# Mutating a minibinder against GrpE

The target is protein GrpE from the Parcubacteria group, possibly a single domain of it.

Target sequence: MNQDEPKQNGDNVGKIDWQTQANEYLNGWKRAKADFINYKKRQEEAIVMFRKYAREDFVLEFLPIIDNFDEAVKHLPENENQSRWIQGIVAIKTQLGGILKNHGVQEIKTISEKFNPEFHEAVEAVESEKESGMILEELRKGYTLNGKVIRAAKVRISK

Starting binder sequence: SDDFFSGFGSRKEQKALILKALKFLIEKVDQNPNFDPEIKKKIHDLYELVKKGKVVSYFYVMLIILAAAVKLLTQ

Structure prediction before any mutation:
């Protein structure tokens, strides 16, 4: 039976600790019963929760998995990030993005945008050659659900 | 199967991507003698469930694939 998450430790203070967050999701799966019925029940519960609650809180609970993967890929050793197995996992992340988009969840635009406090949280303002208030870097993805900001993007901006 | 959580492409295409990704994960975890054997078994079991068409929704499978990949990349 192929169903369950591995066990790991978790901690996150003021930052996404991607190792800890991934381990917590894997540990939750590992603690579930290892039979097909428990896995299927978890899938049905996720569908019900997403449909029932206008879905903001449900979406916010699984976004850290996507964040953790994005962060892990950024830190890959040179020469590994283009391997076939990484490309295969990236295709899975793309599918998850499609699922989110089909349900009204969209990434907040940051690159080449001006800072807008409705959508963005400026963690830092630094001197740069870019126009004041331009977004220089995305530190964490933000999302809207049906046009409503459910998590602001964390950005670094030009002073 | 559950179209509520459909990604891009047909369900058949999504299944193929999932099985390919799970096969890559299996290769990586089998090569790692220190990888948690209970988690390794569960990844193998998940592959078989997807292959046999016994998974209700691919959404949670895709999340598990990402989480397992992060664990591999951080060990």
């Amino acid at each position: 039976m192929n169903q369950d998450e591995p066990k790991q430790n978790g901690d996150n203070v003021g930052k996404i600790d991607w190792q800890t967050q991934a381990n917590e999701y894997l540990n939750g799966w590992k603690r579930a019963k290892a039979d097909f019925i428990n896995y299927k029940k978890r899938q049905e519960e996720a569908i019900v929760m997403f449909r029932k609650y206008a879905r903001e809180d449900f979406v916010l609970e699984f976004l850290p998995i996507i964040d953790n993967f994005d962060e892990a890929v950024k830190h890959l050793p040179e020469n590994e990030n283009q391997s076939r197995w990484i490309q295969g996992i990236v295709a899975i992340k793309t599918q998850l993005g499609g699922i989110l988009k089909n349900h009204g969840v969209q990434e907040i635009k940051t690159i080449s945008e001006k800072f807008n406090p409705e959508f963005h949280e400026a963690v830092e303002a630094v001197e740069s050659e870019k126009e004041s208030g331009m977004i220089l870097e995305e530190l964490r993805k933000g999302y809207t659900l049906n046009g409503k900001v459910i998590r602001a993007a964390k950005v670094r901006i030009s002073k | 199967s559950d179209d509520f959580f459909s990604g891009f492409g047909s369900r058949k295409e999504q299944k193929a991507l999932i099985l390919k990704a799970l096969k890559f994960l299996i290769e990586k975890v089998d090569q790692n003698p220190n990888f948690d054997p209970e988690i390794k078994k569960k990844i193998h079991d998940l592959y078989e469930l997807v292959k046999k068409g016994k998974v209700v929704s691919y959404f949670y499978v895709m999340l598990i694939i990402l989480a397992a990949a992060v664990k591999l990349l951080t060990q």

All structures and effects on binding described here come from prediction, not from laboratory measurement.

## Step 1: F8->Y

Assuming the binder acquires F8->Y, the complex is predicted to be less stable. In the binder's N-terminal loop, F8 lies against target T94 and G98 and forms a backbone hydrogen bond to Q95. Tyrosine touches all three but loses that bond, perhaps because its hydroxyl displaces the loop. The starting design remains the running best.

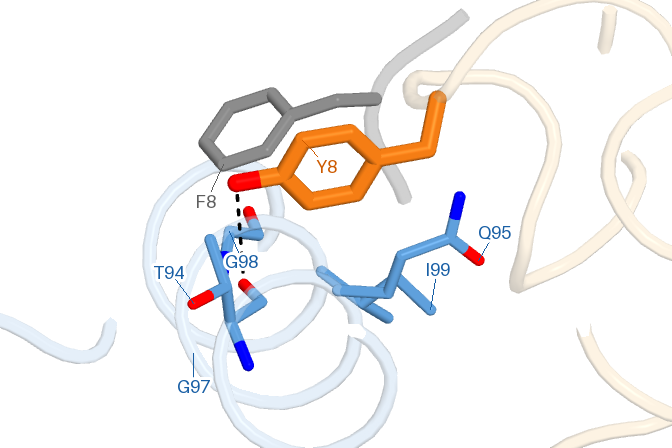
F8->Y near target T94, Q95 and G98, with the old side chain gray, the new one orange and target residues blue. Dashes in these pictures mark polar contacts in a single prediction; the text goes by what most predictions agree on, which may be fewer bonds.

## Step 2: L25->Y

Model output for L25->Y: greatly impaired binding. L25, on binder helix 1, rests on target I89. Tyrosine meets W85 instead, the binder shifts, and its F4 loses a backbone hydrogen bond to target H103. The ring is probably too large for this spot, and L25 stays.

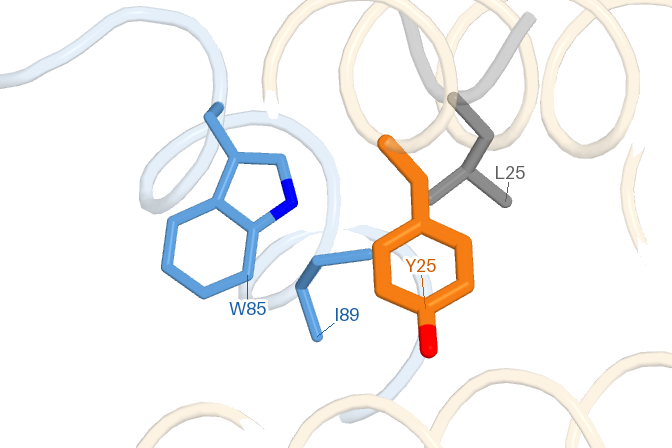
L25->Y with target W85 and I89.

## Step 3: S57->D

There is reason to expect that S57->D makes binding neither stronger nor weaker. S57, in the loop before binder helix 3, hydrogen-bonds to target Q43, whereas aspartate only grazes I47. The bond therefore seems dispensable. The running best is unchanged.

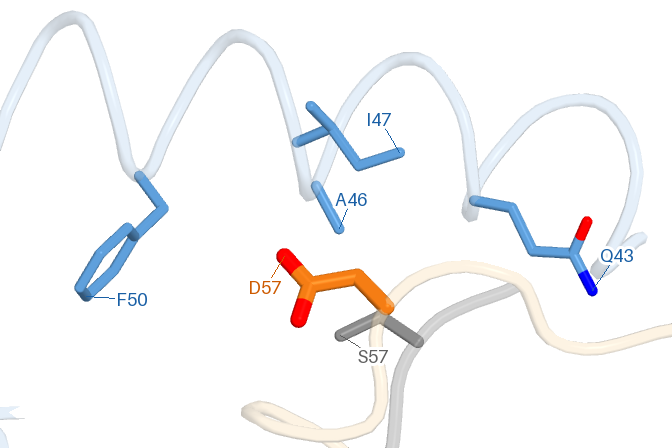
S57->D with target Q43 and I47.

## Step 4: M62->Y

With M62->Y, the modelled complex is far less stable. M62, on binder helix 3, fits among target I92, Q95 and L96, but the tyrosine variant cannot be placed reliably. A rigid ring probably cannot follow a surface that flexible methionine adapts to. M62 is retained.

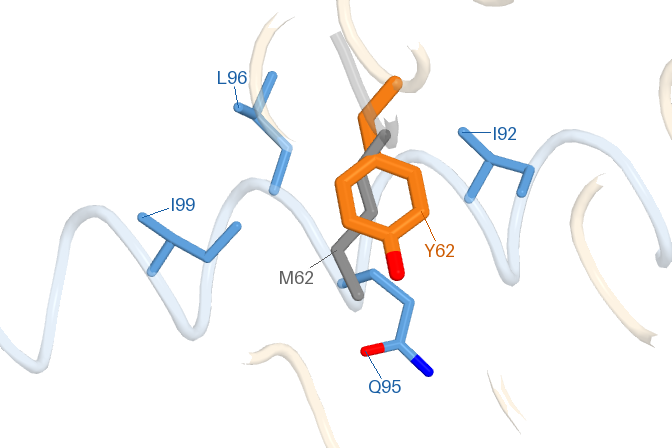
M62->Y with target I92, Q95 and L96.

## Step 5: V70->A

Model output for V70->A: improved binding. On binder helix 3, valine and alanine both touch target N68 and F69, so the contacts do not explain the gain. Alanine's smaller size or greater preference for helices may help. This variant becomes the running best.

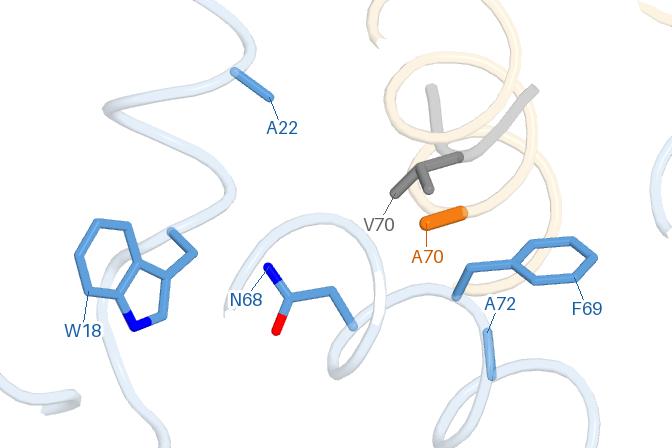
V70->A with target N68, F69 and A72.

## Step 6: A21->M/K42->R

There is reason to expect that A21->M/K42->R makes binding much weaker. On binder helix 1, A21 touches target I92, while methionine also reaches W85, G88 and I89. On helix 2, arginine loses the contact K42 makes with target W29. The binder moves and its F4 leaves target H103. Crowding at position 21 is plausible, but the two effects cannot be separated. Neither mutation is kept.

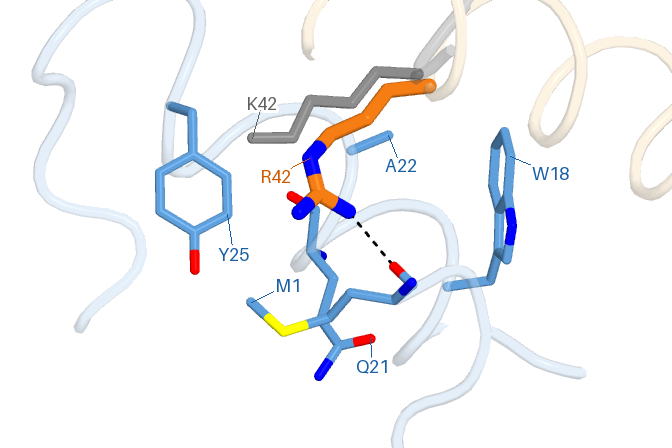
K42->R near target W18, Q21, A22 and Y25, with the old binder laid onto the new pose.

## Step 7: S57->N

Assuming the binder acquires S57->N, the complex is predicted to be less stable. The loop serine rests against target Q43, while asparagine finds no lasting partner. Since aspartate gives up Q43 without penalty in step 3, that loss alone is an incomplete explanation. S57 stays.

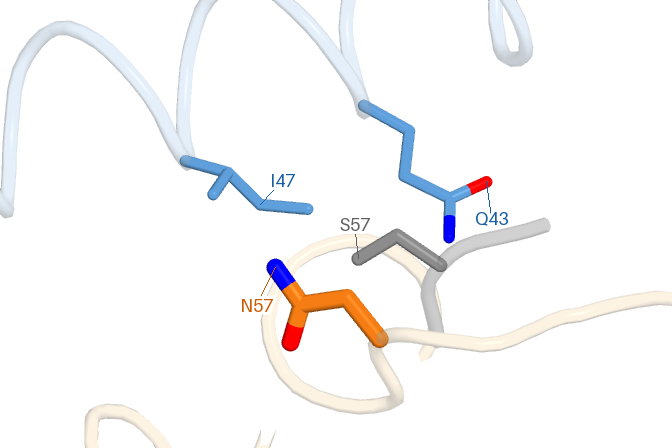
S57->N with target Q43 and I47.

## Step 8: L73->R

Model output for L73->R: severely impaired binding. Near the end of binder helix 3, L73 sits in a hydrophobic patch of target A72, L76, W85 and I86. The arginine variant has no dependable binding position, probably because burying a charge there is costly. The mutation is dropped.

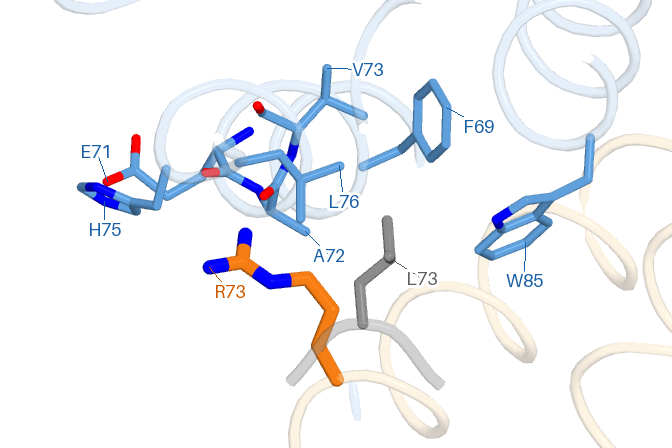
L73->R near target A72, L76 and W85, with the variant laid onto the earlier design's pose.

## Step 9: F8->Y/L66->W

There is reason to expect that F8->Y/L66->W makes binding much weaker. Binder F8 contacts target T94, Q95 and G98, and L66, in the middle of helix 3, nestles among target I66, F69, I92, K93 and L96. The variant's placement is too uncertain to read new contacts. F8->Y alone does less harm in step 1, suggesting that the bulky tryptophan adds to the damage. Neither is kept.

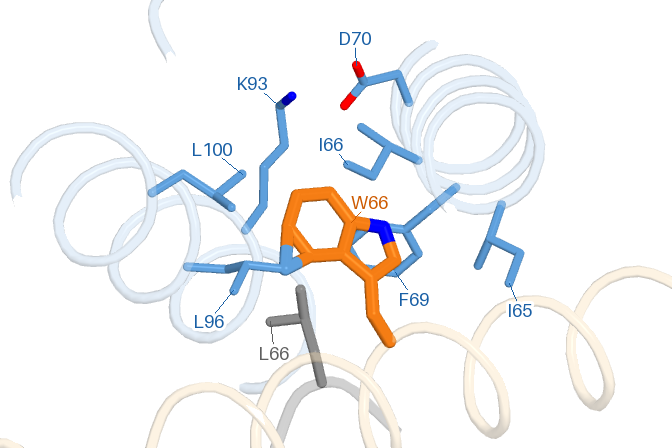
L66->W with target I66, F69, K93 and L96.

## Step 10: L17->N/I39->S

With L17->N/I39->S, the modelled complex is more stable. On binder helix 1, L17 simply leans on target Q95, whereas asparagine adds a hydrogen bond, a natural pairing of two amides. On helix 2, serine gives up the contact I39 makes with target L26. The binder shifts: its F59 and Y60 gain target L100 and F58 respectively, while its F8 loses the backbone bond to Q95. Neither mutation can be credited alone, and both join V70->A in the running best.

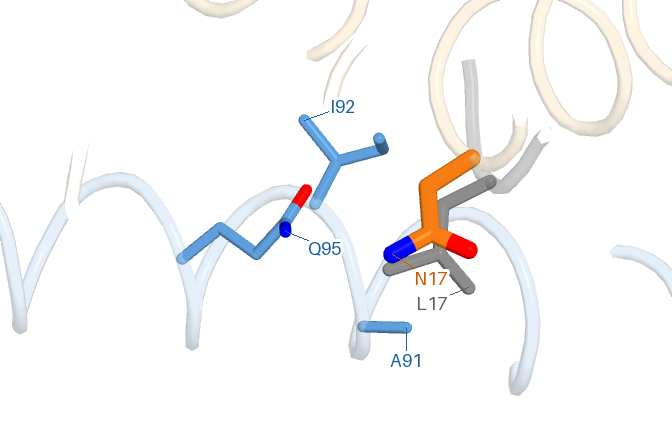
L17->N with target A91, I92 and Q95.

## Step 11: F24->L/L66->W

Model output for F24->L/L66->W: greatly impaired binding. F24, on binder helix 1, lies against target R84 and W85, and binder L66 now touches target F69 and K93. No reliable arrangement emerges for the variant. Tryptophan at 66 is shared with step 9, making overpacking a likely cause, though losing the F24 ring may also matter. Both are discarded.

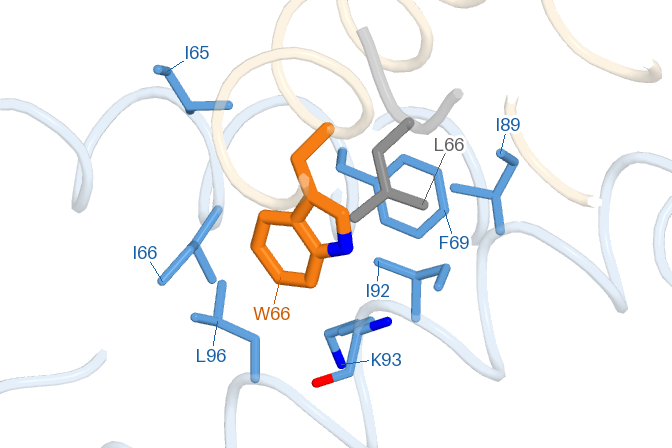
L66->W with target F69, I92, K93 and L96.

## Step 12: S57->N

There is reason to expect that S57->N, on the current running best, leaves binding about the same. Neither loop residue now holds a contact with the target, which may be why the penalty of step 7 disappears. The binder shifts and its Y60 leaves target F58, at no evident cost. The running best keeps S57.

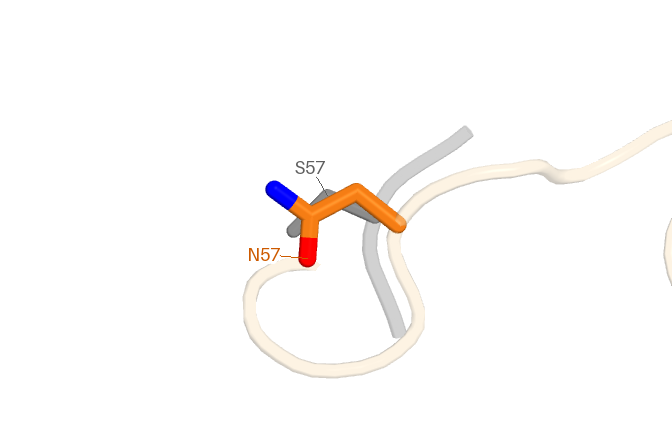
S57->N, with no target residue close enough to be drawn.

## Step 13: A21->L

Assuming the binder acquires A21->L, the complex is predicted to be far less stable. Leucine extends alanine's contact with target I92 to G88 and I89, but the binder moves, its F24 losing target R84 and its L25 losing I89. Like methionine in step 6, the larger side chain seems to wedge helix 1 out of place. A21 stays.

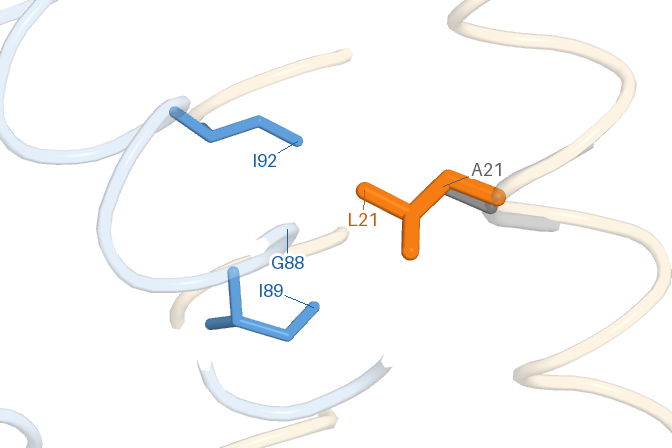
A21->L with target G88, I89 and I92, with the old binder laid onto the new pose.

## Step 14: K28->F

Model output for K28->F: severely impaired binding. K28, on binder helix 1, lies against target W85, and with phenylalanine the binder has no well-defined placement. Lysine's flexible chain and positive charge can both suit a tryptophan ring, and a rigid aromatic may not fit the same space. K28 is retained.

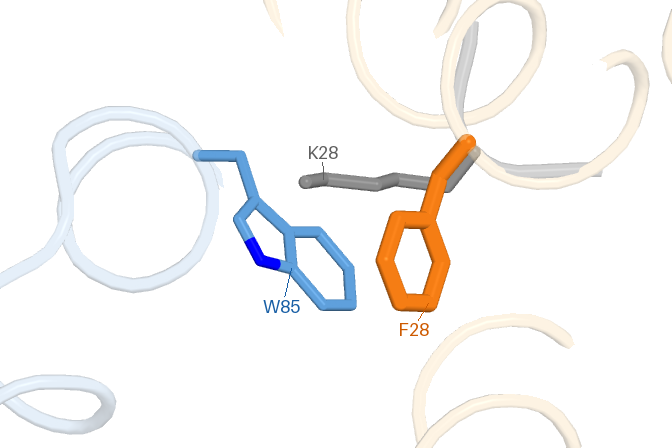
K28->F with target W85, with the variant laid onto the earlier design's pose.

## Step 15: D2->S

There is reason to expect that D2->S makes binding neither stronger nor weaker. At the tip of the binder's N-terminal loop, neither residue makes a lasting contact with the target. Elsewhere, binder K20 comes near the similarly charged target R84 without apparent effect. The running best is unchanged.

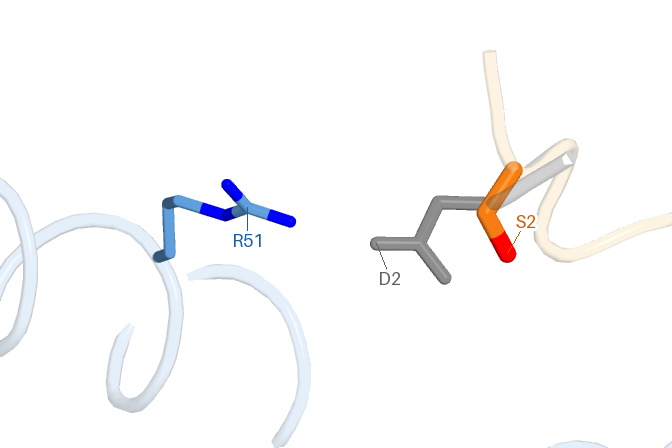
D2->S near target R51.

## Step 16: L63->F/A70->E

With L63->F/A70->E, the modelled complex is far less stable. Both positions are on binder helix 3. Phenylalanine keeps leucine's contacts with target F62 and I65, and glutamate adds N68 to alanine's contact with F69. However, the binder shifts and its F59 leaves target F62. Extra bulk at either position, or a charge beside F69, could be responsible. Neither is kept.

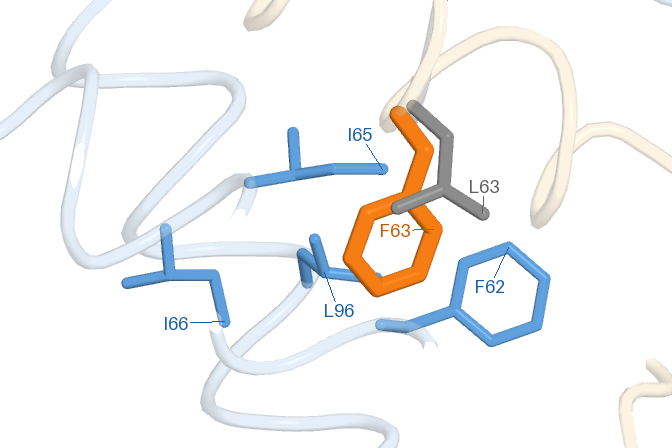
L63->F with target F62, I65, I66 and L96, with the old binder laid onto the new pose.

## Step 17: L25->G

Model output for L25->G: greatly impaired binding. Glycine gives up leucine's contact with target I89 and only brushes W85. The binder shifts, and its I65 loses target I89 and I92. Glycine probably leaves a gap and loosens helix 1. Together with step 2, this suggests that position 25 needs a medium-sized hydrophobic side chain. L25 stays.

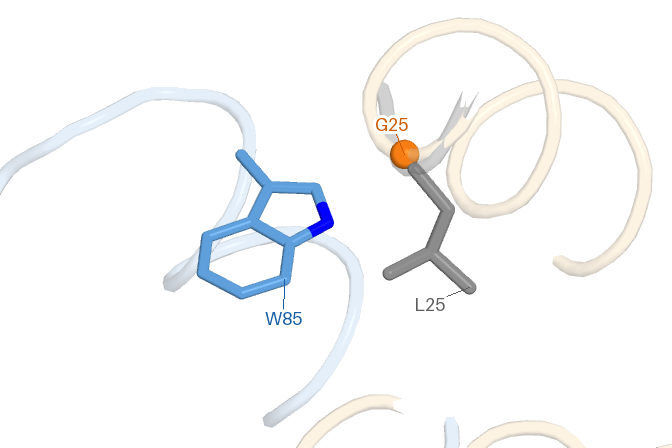
L25->G with target W85, with the old binder laid onto the new pose.

## The best design

The overall best comes from step 10 and carries L17->N/I39->S/V70->A. It is predicted to bind far better than the starting design, and its interface is modelled with confidence.

Final binder sequence: SDDFFSGFGSRKEQKANILKALKFLIEKVDQNPNFDPESKKKIHDLYELVKKGKVVSYFYVMLIILAAAAKLLTQ

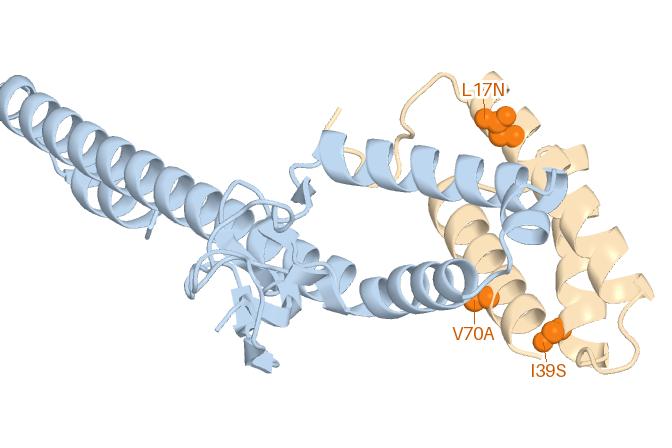
The whole final complex, with the target pale blue, the binder pale orange and side chains that differ from the start as orange spheres.

## What this target wants

The predictions favor a close hydrophobic fit to the target helices spanning F58 to H103. Binder helix 3 carries most of it, through F59, M62, L63, I65, L66, A69, L72 and L73. They favor flexible methionine at 62, leucine in the nonpolar patch at 73, and small alanine at 70 beside target F69. Leucine also looks safer than an aromatic at 63 and 66, although those replacements appear only in pairs.

On binder helix 1, they favor small A21 against target I92, medium-sized L25 against I89, and K28 against W85, which F24 also touches. N17 offers a hydrogen bond to target Q95, though its benefit is seen only together with S39. In the N-terminal loop, phenylalanine is preferred to tyrosine at 8, and the backbone of D3 and F4 hydrogen-bonds to target H103. Binder positions 2 and 57 make no lasting contact in the best design and offer no predicted gain.

The changes to avoid are added bulk at closely packed positions, a charge at 73 and glycine at 25. A larger side chain can touch more of this target and still lower predicted binding, apparently by pushing its neighbors out of place.